A patch of mostly hydrophobic side chains, bordered by acidic residues and a stretch of exposed backbone, poses a mixed chemical problem: a binder has to cover the greasy surface without stranding polar groups away from water. The target here was an Inhibitor I9 domain-containing protein from Conidiobolus coronatus, possibly just one domain of it, and the binder was a 126-residue nanobody. All structures and binding effects below are model predictions, and experiments might disagree.

Target sequence: MESHGLYIITLKEKKDIQLLEDIKSKVLDSVKNLGGNIVENDHNITAAEAEINNVLFVNLPHDDYDKLLDNPHVETVAPLVVV

Starting nanobody: QVQLQESGGGLVMTGGSLRLSCAVSGRTFSVFAIAWFRQAPGKEREFVSGMLIGVSITYSADSVKDRFTISRDKTKNTVYLQMNSLKPEDTAVYYCAALRLLSPDYSLSPSGMDYWGQGTQVTVSS

Numbering runs sequentially along each chain, without an antibody scheme. On the target, strands supplied L6, I8, T10, V55, F57 and A78, the stretch from V39 to I52 mixed acidic and hydrophobic residues, and L80 to V83 formed a greasy tail. Each variant was built on the baseline, meaning the best design up to that point.

The binder with S30V and L108P was predicted to underperform the starting baseline by a wide margin. S30 in CDR1 had no stable contact, whereas L108 in CDR3 lay against target V82 and made backbone hydrogen bonds with target V81 and V83. The variant could not be placed reliably on the target. Proline lacks an amide hydrogen and restricts the backbone, so disrupted pairing with the tail was a likely cause, though the mutations were not separated.

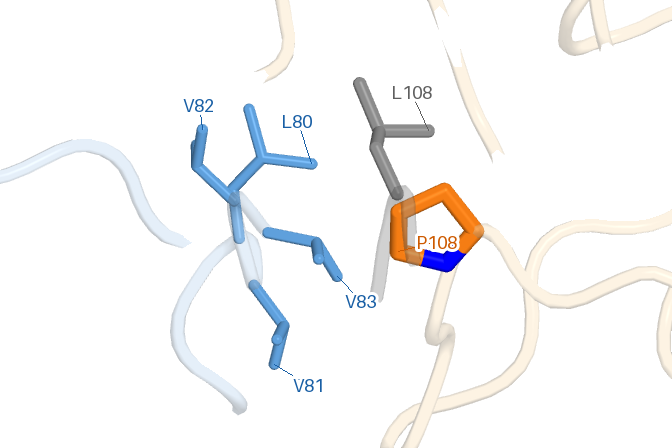
L108P beside target L80 to V83, with the old side chain in gray, the new one in orange and target residues in blue. Here and below, any dashes link polar atoms that lie close in one sampled model; some don't hold up in repeat predictions, and the text doesn't count them.

Against the target, the V55D and L102N variant performed worse than the baseline in the predictions. The binder's V55, in CDR2, had rested against target V39, N41 and F57, while aspartate only grazed target V39 and E40. In CDR3, N102 sat closer to target V55 than leucine had, but the binder's F32 lost target I8. Putting a carboxylate between hydrophobic and acidic neighbours plausibly outweighed any gain.

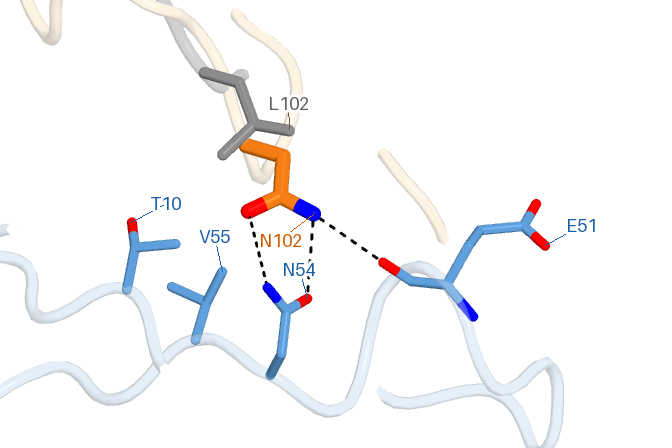
L102N with target T10, E51, N54 and V55.

With T28V, Y59T and L101A, binding was expected to fall far below the baseline. T28 in CDR1 had no regular partner, but Y59 in CDR2 had covered target L80 and V82, and L101 in CDR3 had met target I52. No dependable binding mode emerged. Shortening two contacting side chains at once may have removed too much hydrophobic surface.

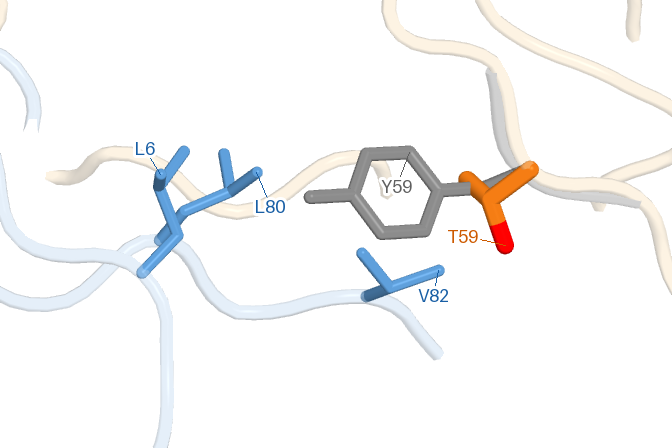
Y59T, overlaid on the earlier design's pose, with target L6, L80 and V82.

The binder with S103Q was predicted to outbind the baseline, and the mutation was carried forward. Neither serine nor glutamine at this CDR3 position held a steady contact. Elsewhere, the binder's F29 gained target E51, its framework R72 formed a salt bridge with target E49, and its L108 reached target L80. A shift in loop shape could have done that, but the contacts offered no direct explanation.

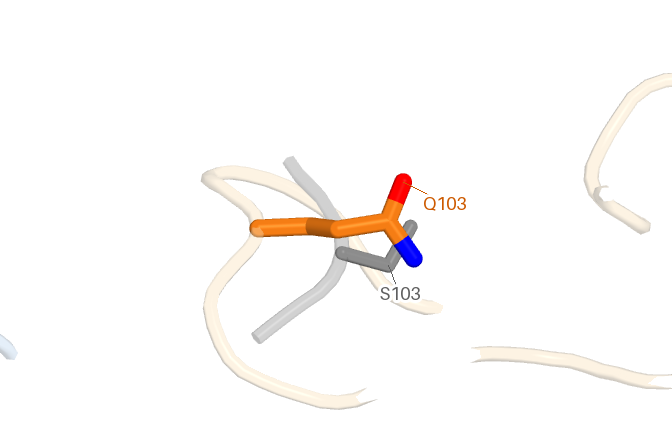
S103Q, with no target residue near enough to draw.

The variant combining S30D, Y59L and L101V was modelled as binding far worse than the new baseline. S30 had brushed target I52, Y59 had covered target L80 and V82, and L101 had leaned on target I52 and F57. With no trustworthy complex to inspect, the cause stayed open. Smaller hydrophobic residues and an added negative charge near an acidic region were both candidates.

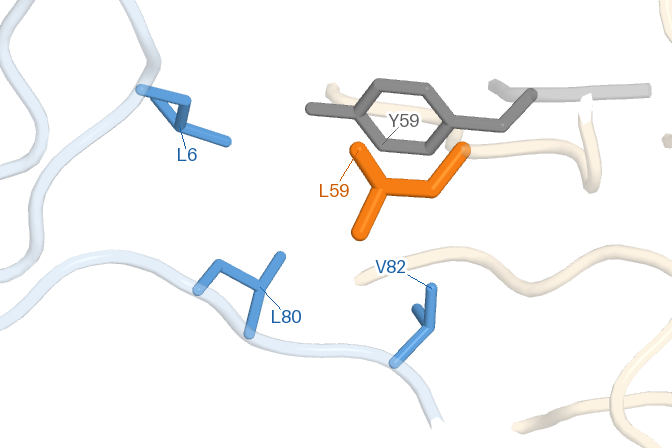
Y59L with target L6, L80 and V82.

Once L102F was introduced alone, binding was expected to decrease sharply relative to the baseline. Leucine had been in contact with target I52, and the phenylalanine variant had no convincing placement. The larger, stiffer ring may have been hard to accommodate in this particular version of the interface.

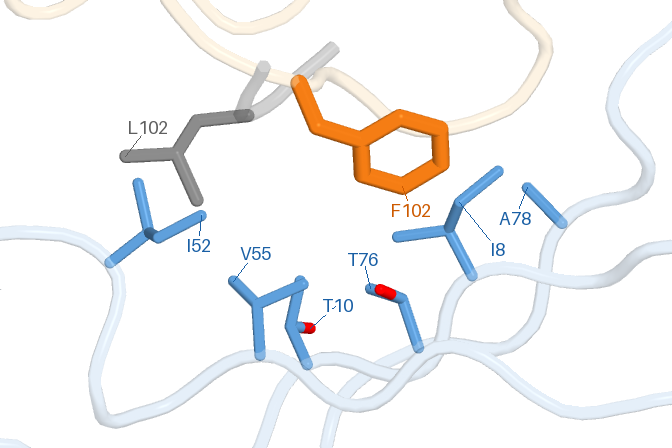
L102F among target I8, T10, I52, V55, T76 and A78.

The binder with P104E underperformed the baseline in the predictions. Proline and glutamate at this CDR3 position both just skimmed target A78, so the contacts did not explain the loss. Removing proline can loosen a loop, although that remained a guess here.

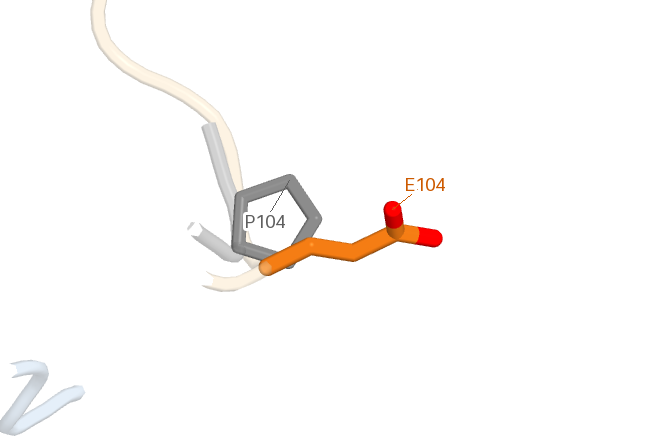
P104E, with no target residue within drawing range.

Against the target, the S30R and S109V variant was predicted to perform far worse than the baseline. Yet R30 formed a salt bridge with target E51, V109 pressed against target V83 where serine had hardly reached, and the binder's F29 picked up target A48. The visible cost was the contact between the binder's L108 and target L80, which hardly explained so large a drop. New contacts need not repay the cost of desolvating and ordering the groups that make them.

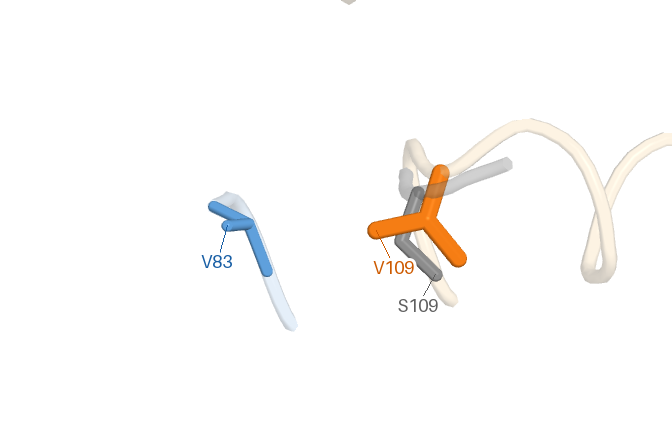
S109V next to target V83.

With G54M, L102F and P104E together, binding was expected to increase over the baseline, and all three were kept. G54 in CDR2 had only skirted target N41, D42 and I45. Methionine reached target E49 and F57, and its backbone hydrogen-bonded to that of target D42. F102 settled on target T10 and V55 in place of I52, while E104 stayed marginal. The binder's S56 and R72 gained hydrogen bonds to target D42 and the target N44 backbone, respectively, although its F29 lost target E51 and its F32 lost target L80.

L102F and P104E had each hurt alone on this same baseline. One reasonable inference was that M54 anchored CDR2 in a way that let F102 fit, but G54M was never tested alone, so the gain belonged to the combination.

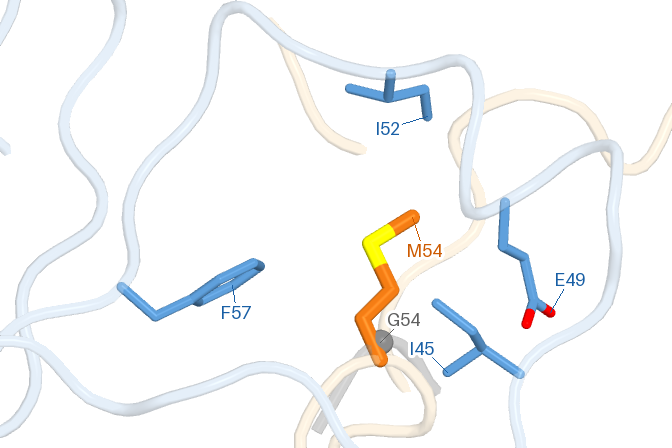
G54M with target I45, E49, I52 and F57.

The binder with F32L and L52V was predicted to outbind that baseline and replaced it. L32 in CDR1 kept the hold on target I8 and F57, while V52 in CDR2 retained target L6 and exchanged target L80 for F57. The binder's F29 gained target A48 and its S109 gained target V83, whereas its M54, I57 and R72 lost target E49, V39 and N44, respectively. The two smaller side chains may together have seated the loops more comfortably on the strands.

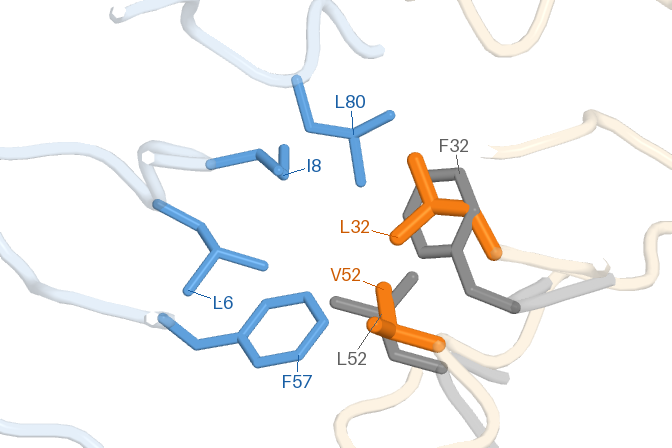
F32L and L52V with target L6, I8, F57 and L80.

The F102L, L108H and S109R variant fared far worse than the baseline in the modelling. F102 had covered target T10 and V55, L108 had gripped target L80 to V82, and S109 had met target V83. No reliable complex was obtained. Histidine and arginine seemed poor partners for a tail of leucine and valines, though losing the ring at 102 may also have mattered.

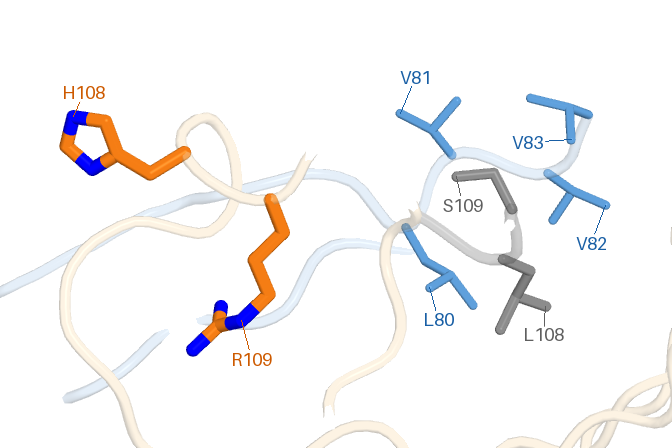
L108H and S109R, overlaid on the earlier design's pose, with target L80 to V83.

After F29M, binding was expected to stay about level with the baseline, which kept F29. Both side chains at this CDR1 position lay against target A48 and I52, suggesting that a flexible hydrophobic chain could serve there as well as a ring.

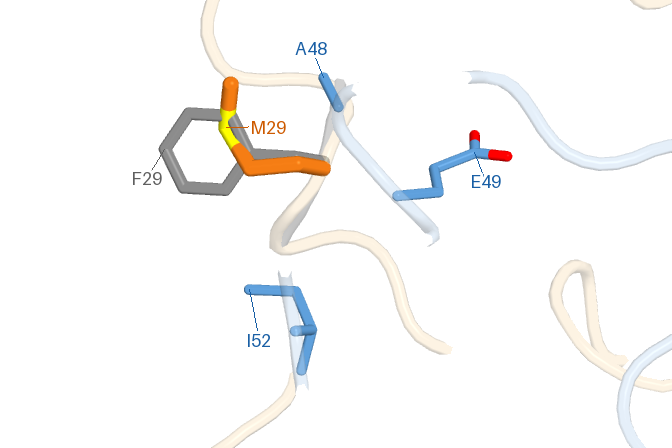
F29M with target A48, E49 and I52.

The binder with Y59W and L108V was predicted to underperform the baseline. Both new residues still touched target L80 and V82, and V108 kept the backbone bond to target V81 while adding one to target V83. However, the binder's V52 lost target L6. The bulkier indole or the shorter, branched valine may have disturbed the neighbouring fit.

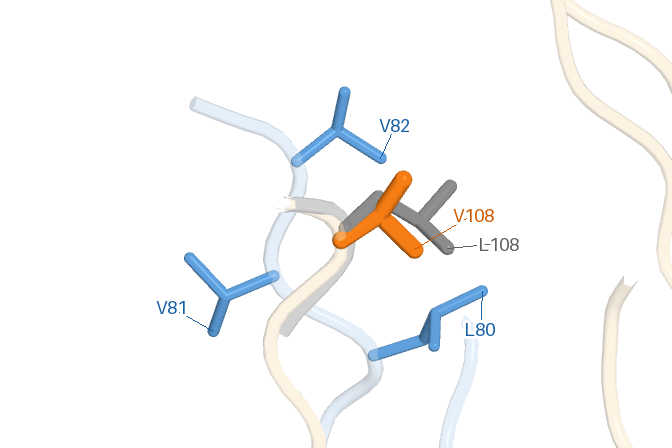
L108V with target L80, V81 and V82.

Against the target, the L32V and Y106R variant was computed to perform far worse than the baseline. V32 kept target F57 but no longer reached target I8. In CDR3, Y106 had spanned target I8, A78 and L80, and arginine retained only I8 and the backbone bond to target V81. The binder's Y59 also lost target L80, and its F102 lost target T10 and V55. Backbone pairing apparently could not compensate for thinner hydrophobic packing.

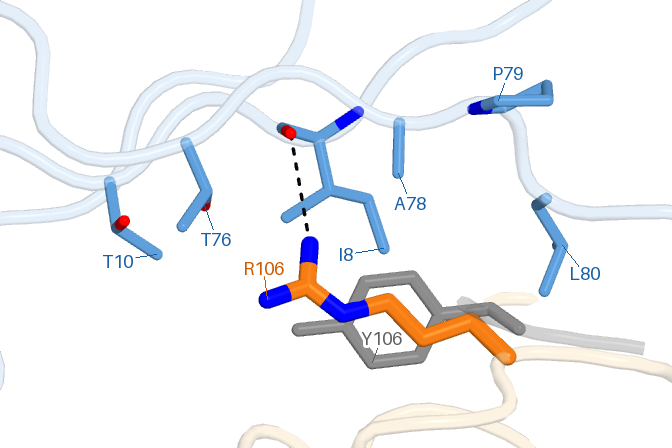
Y106R with target I8, T10, T76, A78, P79 and L80.

With Y106W, L108Q and S109R, binding was expected to drop steeply from the baseline. The original residues had lined the target's tail from L80 to V83, with Y106 and L108 both bonded to the backbone of target V81. The variant gave no credible docking arrangement. A larger ring and two long polar side chains probably suited this stretch poorly, but their effects could not be untangled.

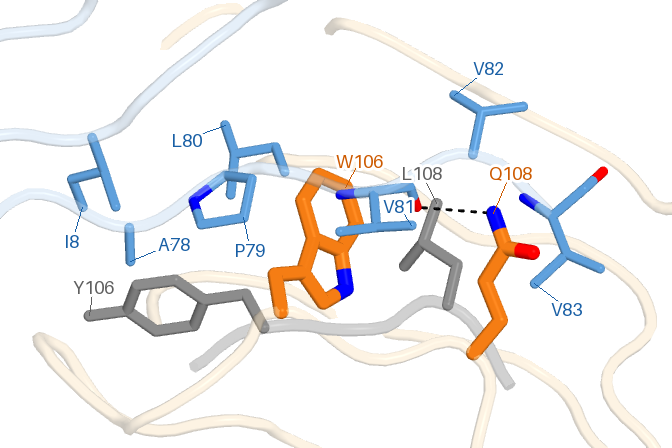
Y106W and L108Q with target I8 and A78 to V83.

The binder with Y59L, F102W and S109F roughly matched the baseline in predicted binding and was not adopted. L59 kept target V82 but lost target L80, W102 kept target V55 while trading target T10 for I52, and F109 covered target V81 as well as V83. The binder's framework F47 lost target V82. Hydrophobic gains and losses may have cancelled, and Y59L, earlier part of a large loss, was tolerated in this setting.

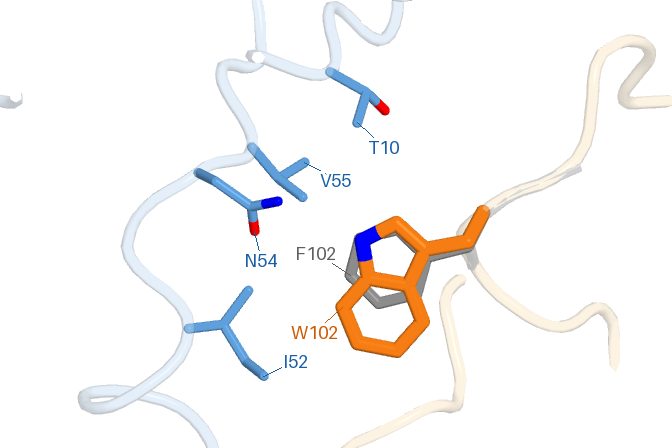
F102W with target T10, I52, N54 and V55.

The M54L, S56K and E104I variant was modelled on par with the baseline, which stayed unchanged. L54 preserved the backbone bond to target D42 and the contacts with target I52 and F57, and added target E49. K56 still touched target D42 but lacked serine's hydrogen bond, and I104 only grazed target T76 and A78. The binder's I57 regained target V39 as its F29 lost target I52. Leucine thus looked like a workable substitute for methionine.

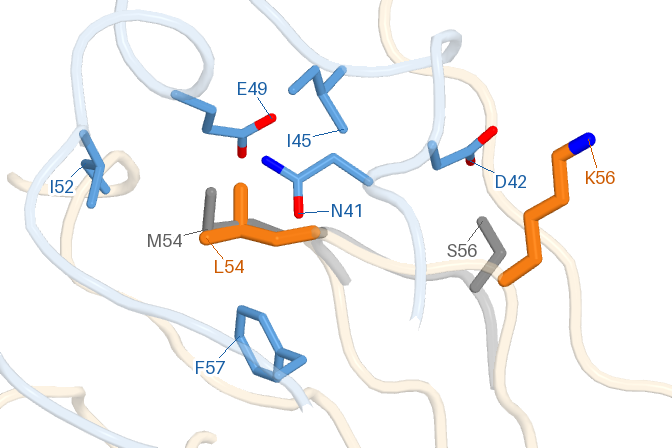
M54L and S56K with target N41, D42, I45, E49, I52 and F57.

Once E104I was considered alone, binding was expected to remain near the baseline, so E104 stayed. Either residue made only glancing contact with target A78, and the binder's F29 again lost target I52. The negative charge at 104 therefore seemed to contribute little.

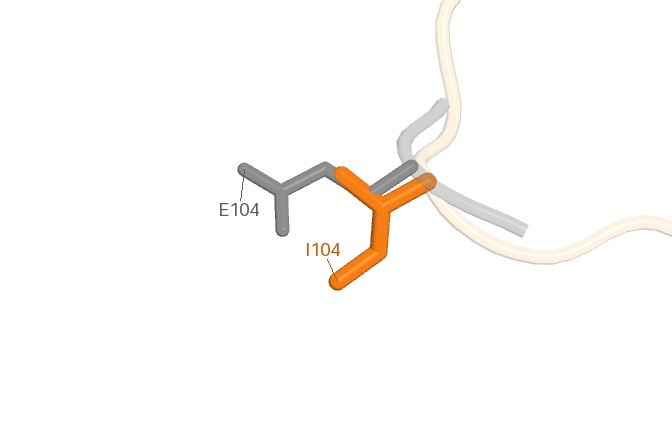
E104I, with no target residue close enough to show.

The binder with L32Y, V55F and S107L was predicted to underperform the baseline severely. L32 had sat on target I8 and F57, the binder's V55 on target V39 and F57, and S107 in CDR3 had only brushed the tail. The variant could not be positioned with confidence. Crowding around target F57 was a plausible reason, since two of its partners grew at once, though S107L could have contributed.

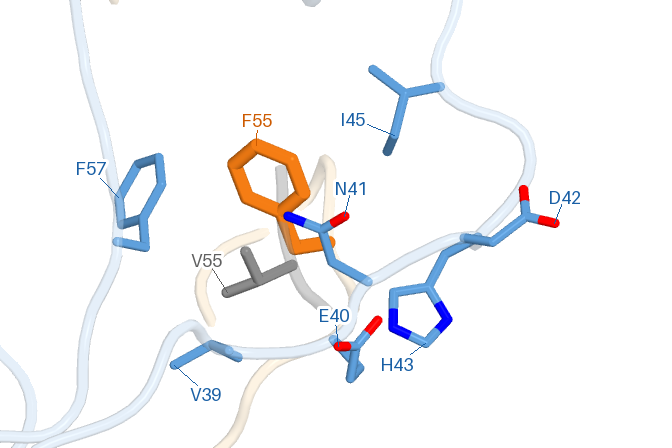
The binder's V55F with target V39 to H43, I45 and F57.

The best design overall carried F32L, L52V, G54M, L102F, S103Q and P104E. It was predicted to bind far better than the starting nanobody, with a confidently modelled interface.

Final sequence: QVQLQESGGGLVMTGGSLRLSCAVSGRTFSVLAIAWFRQAPGKEREFVSGMVIMVSITYSADSVKDRFTISRDKTKNTVYLQMNSLKPEDTAVYYCAALRLFQEDYSLSPSGMDYWGQGTQVTVSS

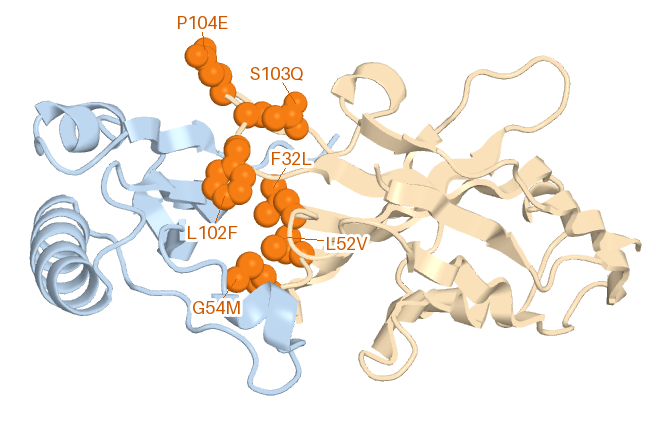
The final complex, with the target in pale blue, the binder in pale orange and side chains that differ from the start as orange spheres.

Taken together, the predictions favored closely fitted hydrophobic packing, flanked by backbone hydrogen bonds. Around target L6, I8 and F57, that meant moderate nonpolar side chains on the binder: leucine at 32, valine at 52 and 55, and methionine or leucine at 54, whose backbone paired with target D42. Along the target's tail, they favored the binder's Y106 and L108, both bonded to target V81 and supported by the binder's F47 and Y59. Binder position 29 accepted phenylalanine or methionine, 101 remained leucine, and an aromatic at 102 worked only alongside other changes. Q103 helped without a steady contact, while the binder's S56 and R72 supplied polar partners for target D42 and E49.

The predictions disfavored variants that put proline or polar residues at binder position 108, replaced Y106, shortened L101, or placed an acid or a bulky ring at binder position 55. Those warnings all came from combined mutations, as did the losses in every variant that altered S30, so they marked positions to treat cautiously without assigning blame to any single change.